# Side-chain changes in a nanobody against a WXG100 family protein

A lone tryptophan stands out among the many charged residues of a mostly helical site on the target, a WXG100 family type VII secretion target from Verrucomicrobiota. All structures and binding outcomes here are predicted by computation, not measured.

Target sequence: MSLHARNQLMALTKDLLRTWERTRSVWKDGKADAFERDYIKELESSVNRAVHGMEKLDVILKKVRKDCG

Starting nanobody (VHH): QVQLVESGGGLVQPGGSLRLSCVASGFTDSDYGLNWFRQAPGKEREFVAGVYGLFGVTYYADSVKGRFTVSRDDAKNTVYLQMNSLKPEDTGVYYCKRRYLGTSDDLWGQGTQVTVSS

Predicted complex (target, then binder):
């Protein structure tokens, strides 16, 4: 259930970061530095928080299912 | 003081294996990354493999894909480069370089020599 969505989000984020690394190999100016700092780093942090939230929710839902089921 | 120290280089026969280490000391951040580069005599330094970020994303040059594996041990602040099926063209000085998202810097290690020769 929620693990599928979490896994998809992680996979997409890793693919985006690999693509960004390829871009950074040829785009090395201060605008690229700013974009990485302001958008890429923030995206990574936001996804990390979302992944942890999904993990916590999944634990709660599994416990409710066991207790109620 | 932040430093990167490479080790594990040496002389090896074609088809052999080596494991390089890059120890990061003086780092206070928990999400560091390290890229491996190599430089053969008379050639420019070239990217080999790297790992970075909160998710430990790995990235490889086509010339080493399937033969080399990069890994990170956060507890030891160490990144490893496992090199298998070594070829004479893998000969060179291997350097690690720090990689952070959102930061640009030129922190390099001093290098470790890898020689693949019969």
């Amino acid at each position: 259930m929620s693990l599928h969505a979490r896994n998809q989000l992680m996979a997409l984020t890793k693919d985006l970061l690999r693509t960004w690394e390829r871009t950074r190999s040829v785009w090395k100016d201060g605008k690229a530095d700013a974009f990485e700092r302001d958008y890429i780093k923030e995206l990574e942090s936001s996804v990390n928080r979302a992944v942890h939230g999904m993990e916590k929710l999944d634990v709660i839902l599994k416990k409710v299912r066991k207790d109620c089921g | 003081q932040v430093q990167l120290v490479e080790s594990g280089g040496g002389l090896v026969q074609p088809g052999g294996s080596l494991r390089l280490s890059c120890v990061a000391s003086g780092f206070t951040d928990s999400d560091y990354g390290l890229n491996w580069f190599r430089q053969a005599p008379g050639k420019e330094r070239e990217f080999v493999a790297g790992v970075y970020g909160l998710f430990g994303v790995t990235y490889y040059a086509d010339s080493v894909k399937g033969r080399f594996t990069v890994s990170r041990d956060d507890a030891k602040n160490t990144v490893y480069l496992q090199m298998n099926s070594l070829k004479p063209e893998d000969t060179g000085v291997y350097y690690c370089k720090r990689r952070y998202l959102g930061t640009s810097d030129d922190l390099w290690g001093q290098g470790t020599q890898v020689t693949v020769s019969s």

Numbering is sequential along each chain, not by an antibody scheme. Each variant is made from and compared with the parent sequence, meaning the best design so far.

## R to N at position 99

Changing R to N at position 99, in CDR3, sharply decreases predicted affinity. The arginine forms salt bridges with target E21 and E36, which a short, neutral asparagine cannot make. Their loss is a plausible cause, although the variant cannot be placed reliably on the target.

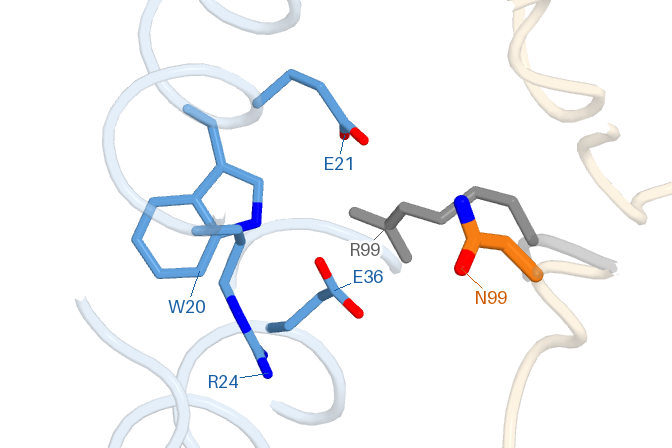
R (gray) to N (orange) at position 99, overlaid on the parent pose, with target W20, E21, R24 and E36 (blue). Throughout, dashed lines are the polar contacts of just the one model drawn; the description keeps to bonds found in a majority of the models.

## F to Y at position 55

The variant with F to Y at position 55, in CDR2, ranks far worse. The phenylalanine lies against target M10, T13, K14, E44, V47 and N48. An added hydroxyl may be hard to bury there, but no dependable pose emerges to show this.

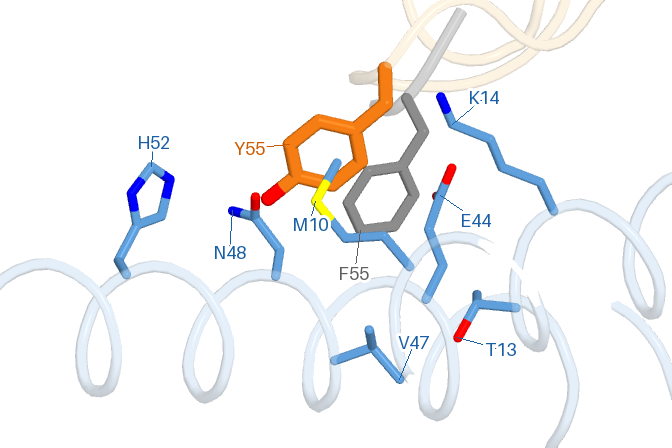
F to Y at position 55, overlaid on the parent pose, with target residues including M10, T13, V47 and N48.

## L to A at position 34

L to A at position 34, in CDR1, is predicted to be highly damaging. The leucine has no consistent target contact, and the variant's placement is uncertain. Contacts do not explain the result; the leucine may support the nanobody's own fold.

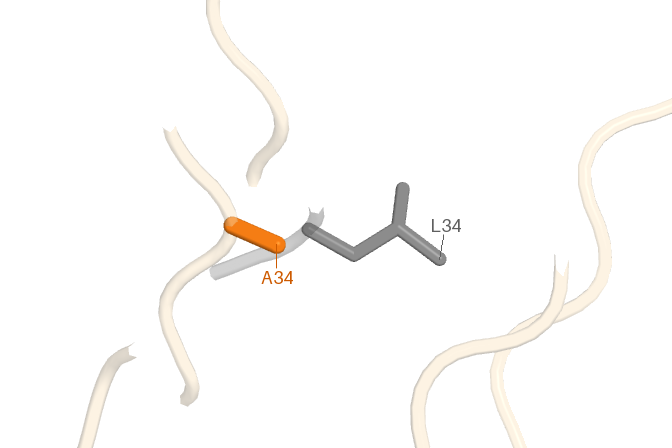
L to A at position 34, with no target residue near enough to draw.

## Y to I at position 59

Y to I at position 59, in CDR2, is predicted to strengthen binding and is carried forward. Tyrosine rests against target E21 and R22, whereas isoleucine meets R18 and E21, perhaps suiting their aliphatic stems. Elsewhere, binder S104 gains a hydrogen bond to the backbone of target K28.

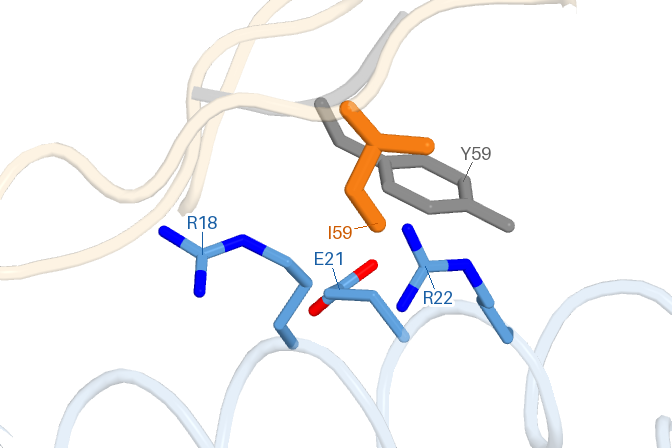
Y to I at position 59, with target R18, E21 and R22.

## Y to T at position 52 and R to Y at position 99

Together, Y to T at position 52 and R to Y at position 99 rank far worse. The nanobody adopts a different pose. Its CDR2 residue 52 leaves target E21 to hydrogen-bond with E44, while residue 99 trades its salt bridges for packing against target N48 and V51. This again suggests an anchoring role for the arginine, though either change could contribute.

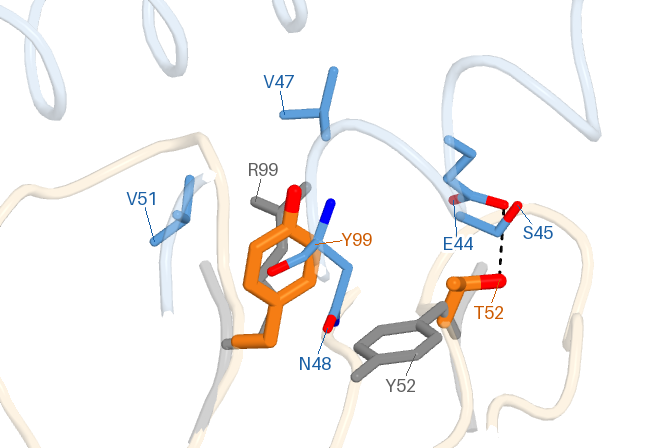
Y to T at position 52 and R to Y at position 99, with the parent overlaid on the new pose near target E44, N48 and V51.

## Y to W at position 52

Predicted affinity decreases with Y to W at position 52. Both rings lie against target E21, so the larger indole finds no new partner in this parent sequence. The contacts offer no clear reason for the decline.

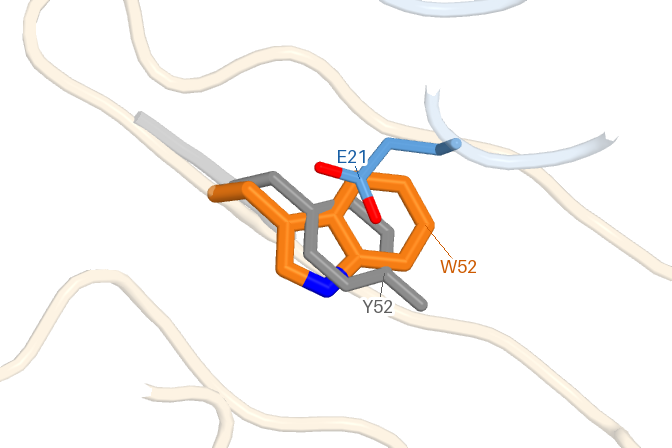
Y to W at position 52, with target E21.

## I to K at position 59 and T to A at position 103

Combining I to K at position 59 with T to A at position 103 is predicted to weaken binding greatly. The isoleucine contacts target R18 and E21, while the CDR3 threonine only grazes target R24, D33 and E36. Lysine might be repelled by the target's nearby arginines, but the variant has no reliable pose and the cause remains open.

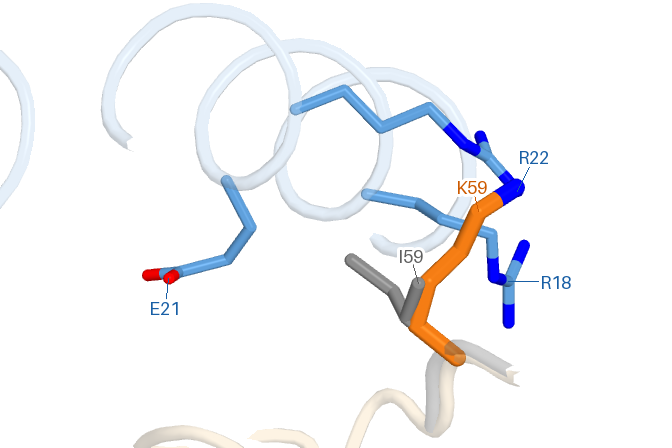
I to K at position 59, overlaid on the parent pose, with target R18, E21 and R22.

## F to M at position 55 and T to D at position 58

The variant with F to M at position 55 and T to D at position 58 is inferior by the score. Methionine adds a backbone hydrogen bond with target E44 but loses the ring's packing against L17, V47 and N48. The CDR2 aspartate keeps threonine's backbone hydrogen bond to target R18 and adds a salt bridge. Lost packing may outweigh these polar gains.

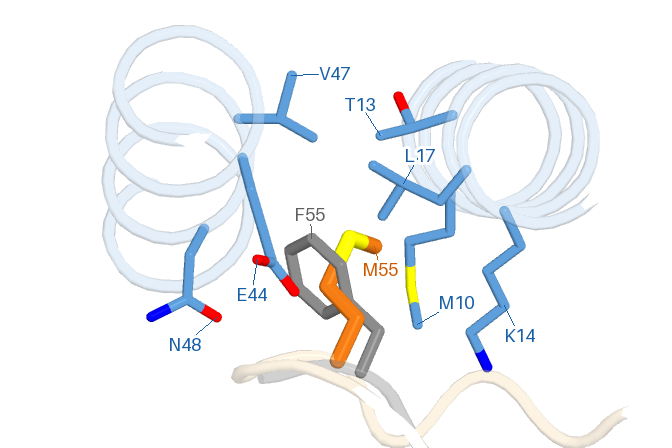
F to M at position 55, with target residues including L17, E44, V47 and N48.

## Y to W at position 52 and S to A at position 104

Pairing Y to W at position 52 with S to A at position 104 ranks worse. The indole reaches target L17 as well as E21. In CDR3, however, alanine lacks the hydroxyl that bonds to the backbone of target K28, and binder G102 loses its backbone hydrogen bond with target R37.

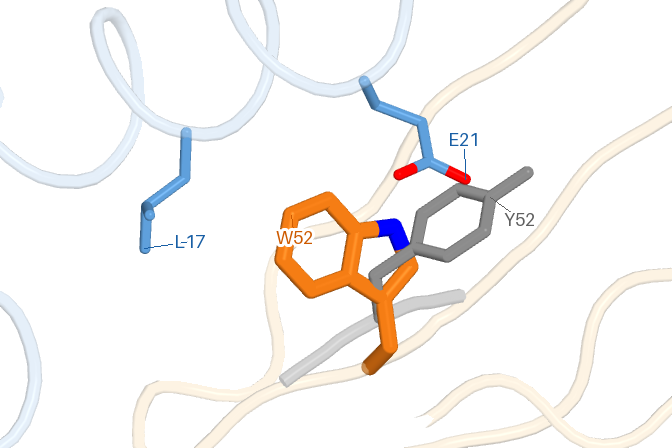
Y to W at position 52, with target L17 and E21.

## I to A at position 59 and T to I at position 103

Predicted affinity decreases steeply with I to A at position 59 and T to I at position 103. Alanine still touches target E21 but no longer reaches R18, and the new isoleucine merely brushes target E36. Binder Y52 gains contact with target L17, yet binder G102 and S104 lose their hydrogen bonds, suggesting a looser CDR3.

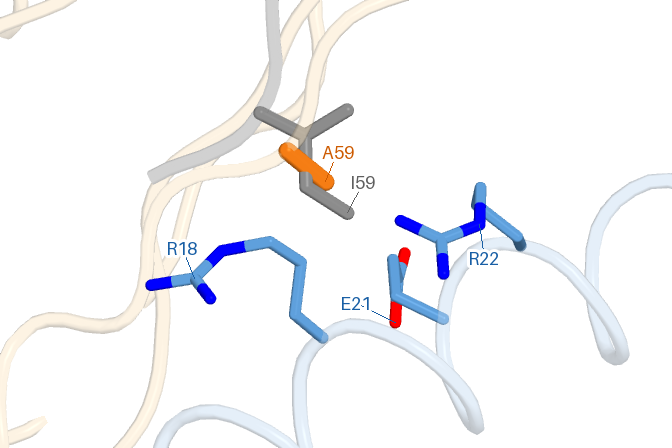
I to A at position 59, with target R18, E21 and R22.

## F to L at position 55

F to L at position 55 is predicted to weaken binding. Leucine retains target M10, T13 and E44, adding a backbone hydrogen bond to the last, but gives up K14, L17, V47 and N48. Hydrophobicity alone seems a poor substitute for the broad, flat ring.

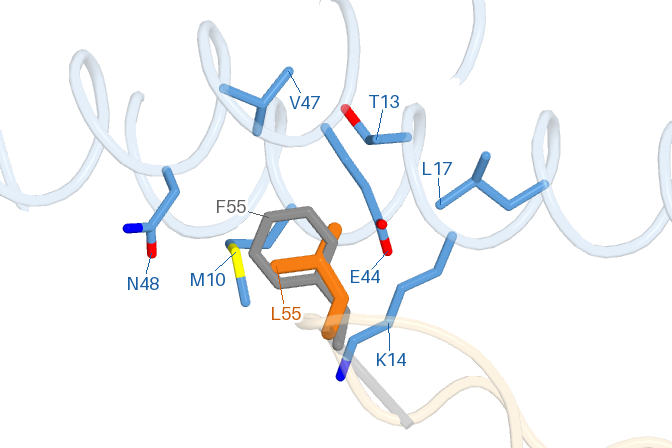
F to L at position 55, with target M10, T13, K14, L17, E44, V47 and N48.

## L to H at position 54 and L to Y at position 101

L to H at position 54 with L to Y at position 101 is predicted to be very damaging. In CDR2, histidine keeps the backbone hydrogen bond to target E44 but loses leucine's packing against E44 and N48. In CDR3, tyrosine stays on target K41 but leaves E36 and hydrogen-bonds to E44. Binder T58 and G102 lose backbone hydrogen bonds, and a new bond from binder Y32 to target E21 apparently does not compensate.

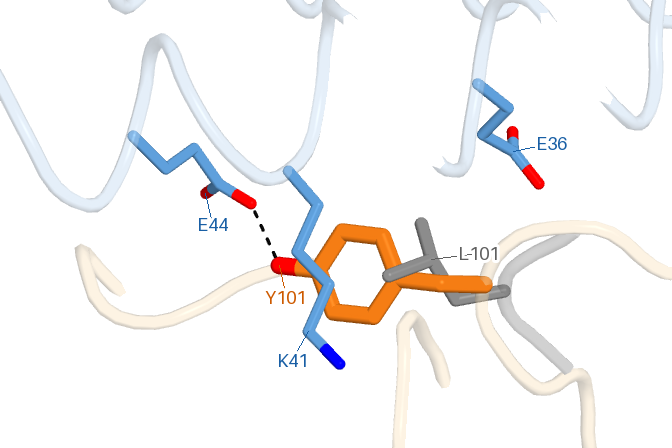
L to Y at position 101, with target E36, K41 and E44.

## G to S at position 33 and L to R at position 54

Predicted affinity increases with G to S at position 33 and L to R at position 54, and both enter the parent sequence. Where the CDR1 glycine has no stable contact, serine hydrogen-bonds to target E21, as binder N35 now does. Arginine preserves leucine's contacts with target E44, whose charge may suit it, but not with N48. These gains seem to outweigh lost hydrogen bonds to target R37 and K28 and the approach of binder D31 to the like-charged target E44. Neither change can be credited alone.

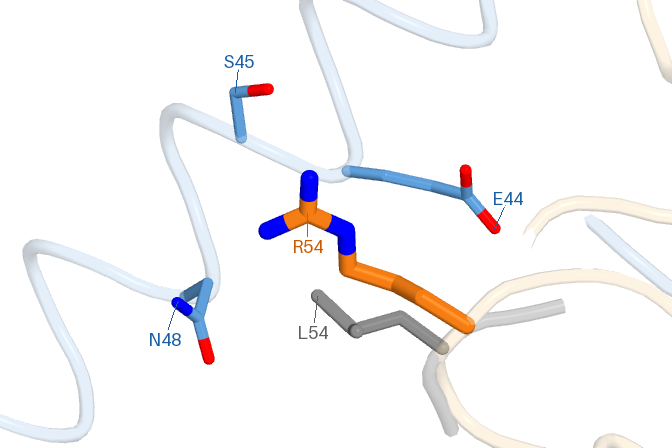
L to R at position 54, with target E44, S45 and N48.

## I to V at position 59 and L to F at position 101

The variant carrying I to V at position 59 and L to F at position 101 is far inferior by the score. The shorter valine keeps target R18 but loses E21, while phenylalanine adds target I40 to leucine's E36 and K41. Further contacts appear elsewhere, so the size of the decline is unexplained.

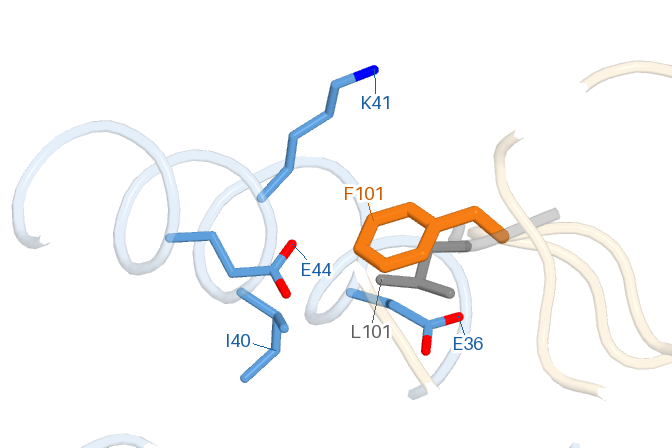
L to F at position 101, with target E36, I40, K41 and E44.

## S to F at position 104

S to F at position 104 is predicted to weaken binding severely. In this parent sequence, serine hydrogen-bonds to target R24 and D33; phenylalanine finds no lasting partner. The pose shifts, and binder R99 and T103 lose contacts with target R24. A bulky apolar ring probably cannot fit this polar patch.

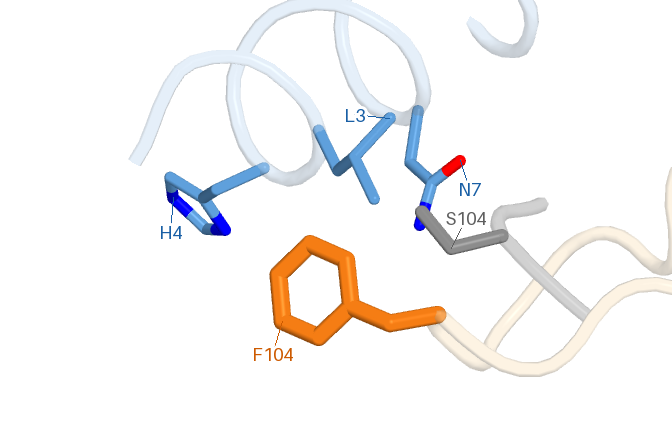
S to F at position 104, with the parent overlaid on the new pose and target L3, H4 and N7 drawn.

## Y to W at position 52 and I to Y at position 59

Y to W at position 52 with I to Y at position 59 is predicted to be advantageous, and both are kept. In the parent sequence, binder Y52 lies among target L17, W20, E21 and I40. Tryptophan extends this packing to target E36, K41 and E44, exchanging hydrogen bonds to W20 and E36 for one to E21. The restored binder Y59 meets target L17 and R18 instead of R18 and E21. Binder F47 also reaches target R18, while binder F55 leaves target M10 and T13.

Earlier variants with this tryptophan rank worse, so its value may depend on binder S33, R54 or Y59.

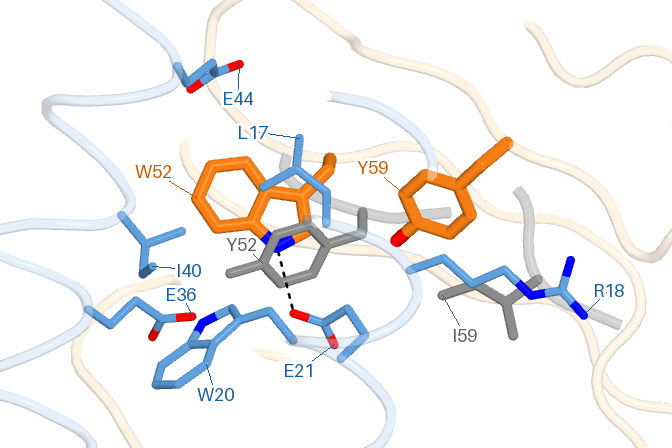
Y to W at position 52 and I to Y at position 59, with target L17, R18, W20, E21, E36, I40 and E44.

## D to S at position 29 and T to I at position 58

D to S at position 29 with T to I at position 58 ranks about the same, and the parent sequence is retained. Neither residue at CDR1 position 29 engages the target consistently. Threonine's backbone hydrogen bond to target K14 gives way to a glancing contact, suggesting that this bond is dispensable.

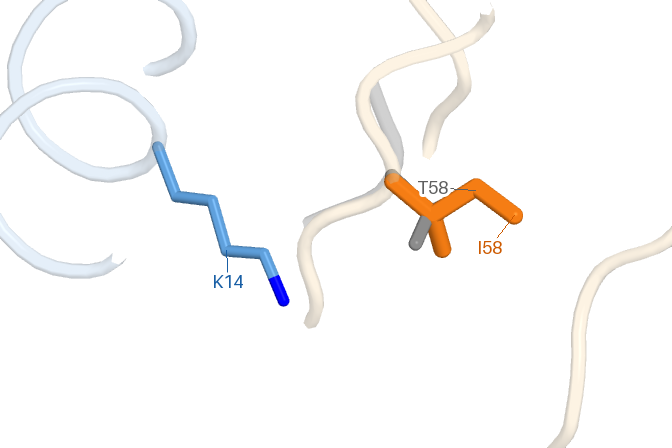
T to I at position 58, with target K14.

## The final design

The best design ranks far better than the start and has a confidently predicted interface. It carries G to S at position 33, Y to W at position 52 and L to R at position 54, with position 59 back to tyrosine.

Final sequence: QVQLVESGGGLVQPGGSLRLSCVASGFTDSDYSLNWFRQAPGKEREFVAGVWGRFGVTYYADSVKGRFTVSRDDAKNTVYLQMNSLKPEDTGVYYCKRRYLGTSDDLWGQGTQVTVSS

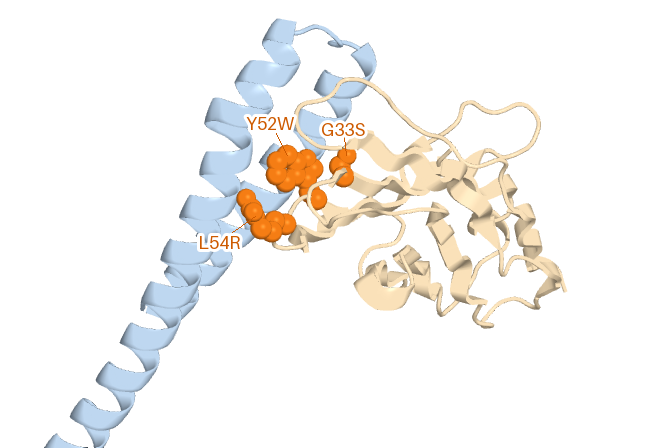
The final complex, with the target pale blue, the binder pale orange and side chains that differ from the start as orange spheres.

## What this target wants from a binder

The predictions favor aromatic packing from CDR2 beside polar partners for the target's glutamates. Binder R99 bridges target E21 and E36, and binder W52 covers the surface around target L17, W20 and I40. That tryptophan is favored only in the company of a small hydrogen-bond donor at 33, arginine at 54 and tyrosine at 59. Position 55 prefers phenylalanine, and position 59 takes isoleucine or tyrosine according to context. In CDR3, the preferred designs keep leucine at 101 and a small, polar serine at 104.

The predictions disfavor removing binder R99, shrinking L34, replacing F55 even conservatively, or placing a bulky ring at 104. Aromatics at 101 and small or positive residues at 59 also fare poorly, though only paired changes test them.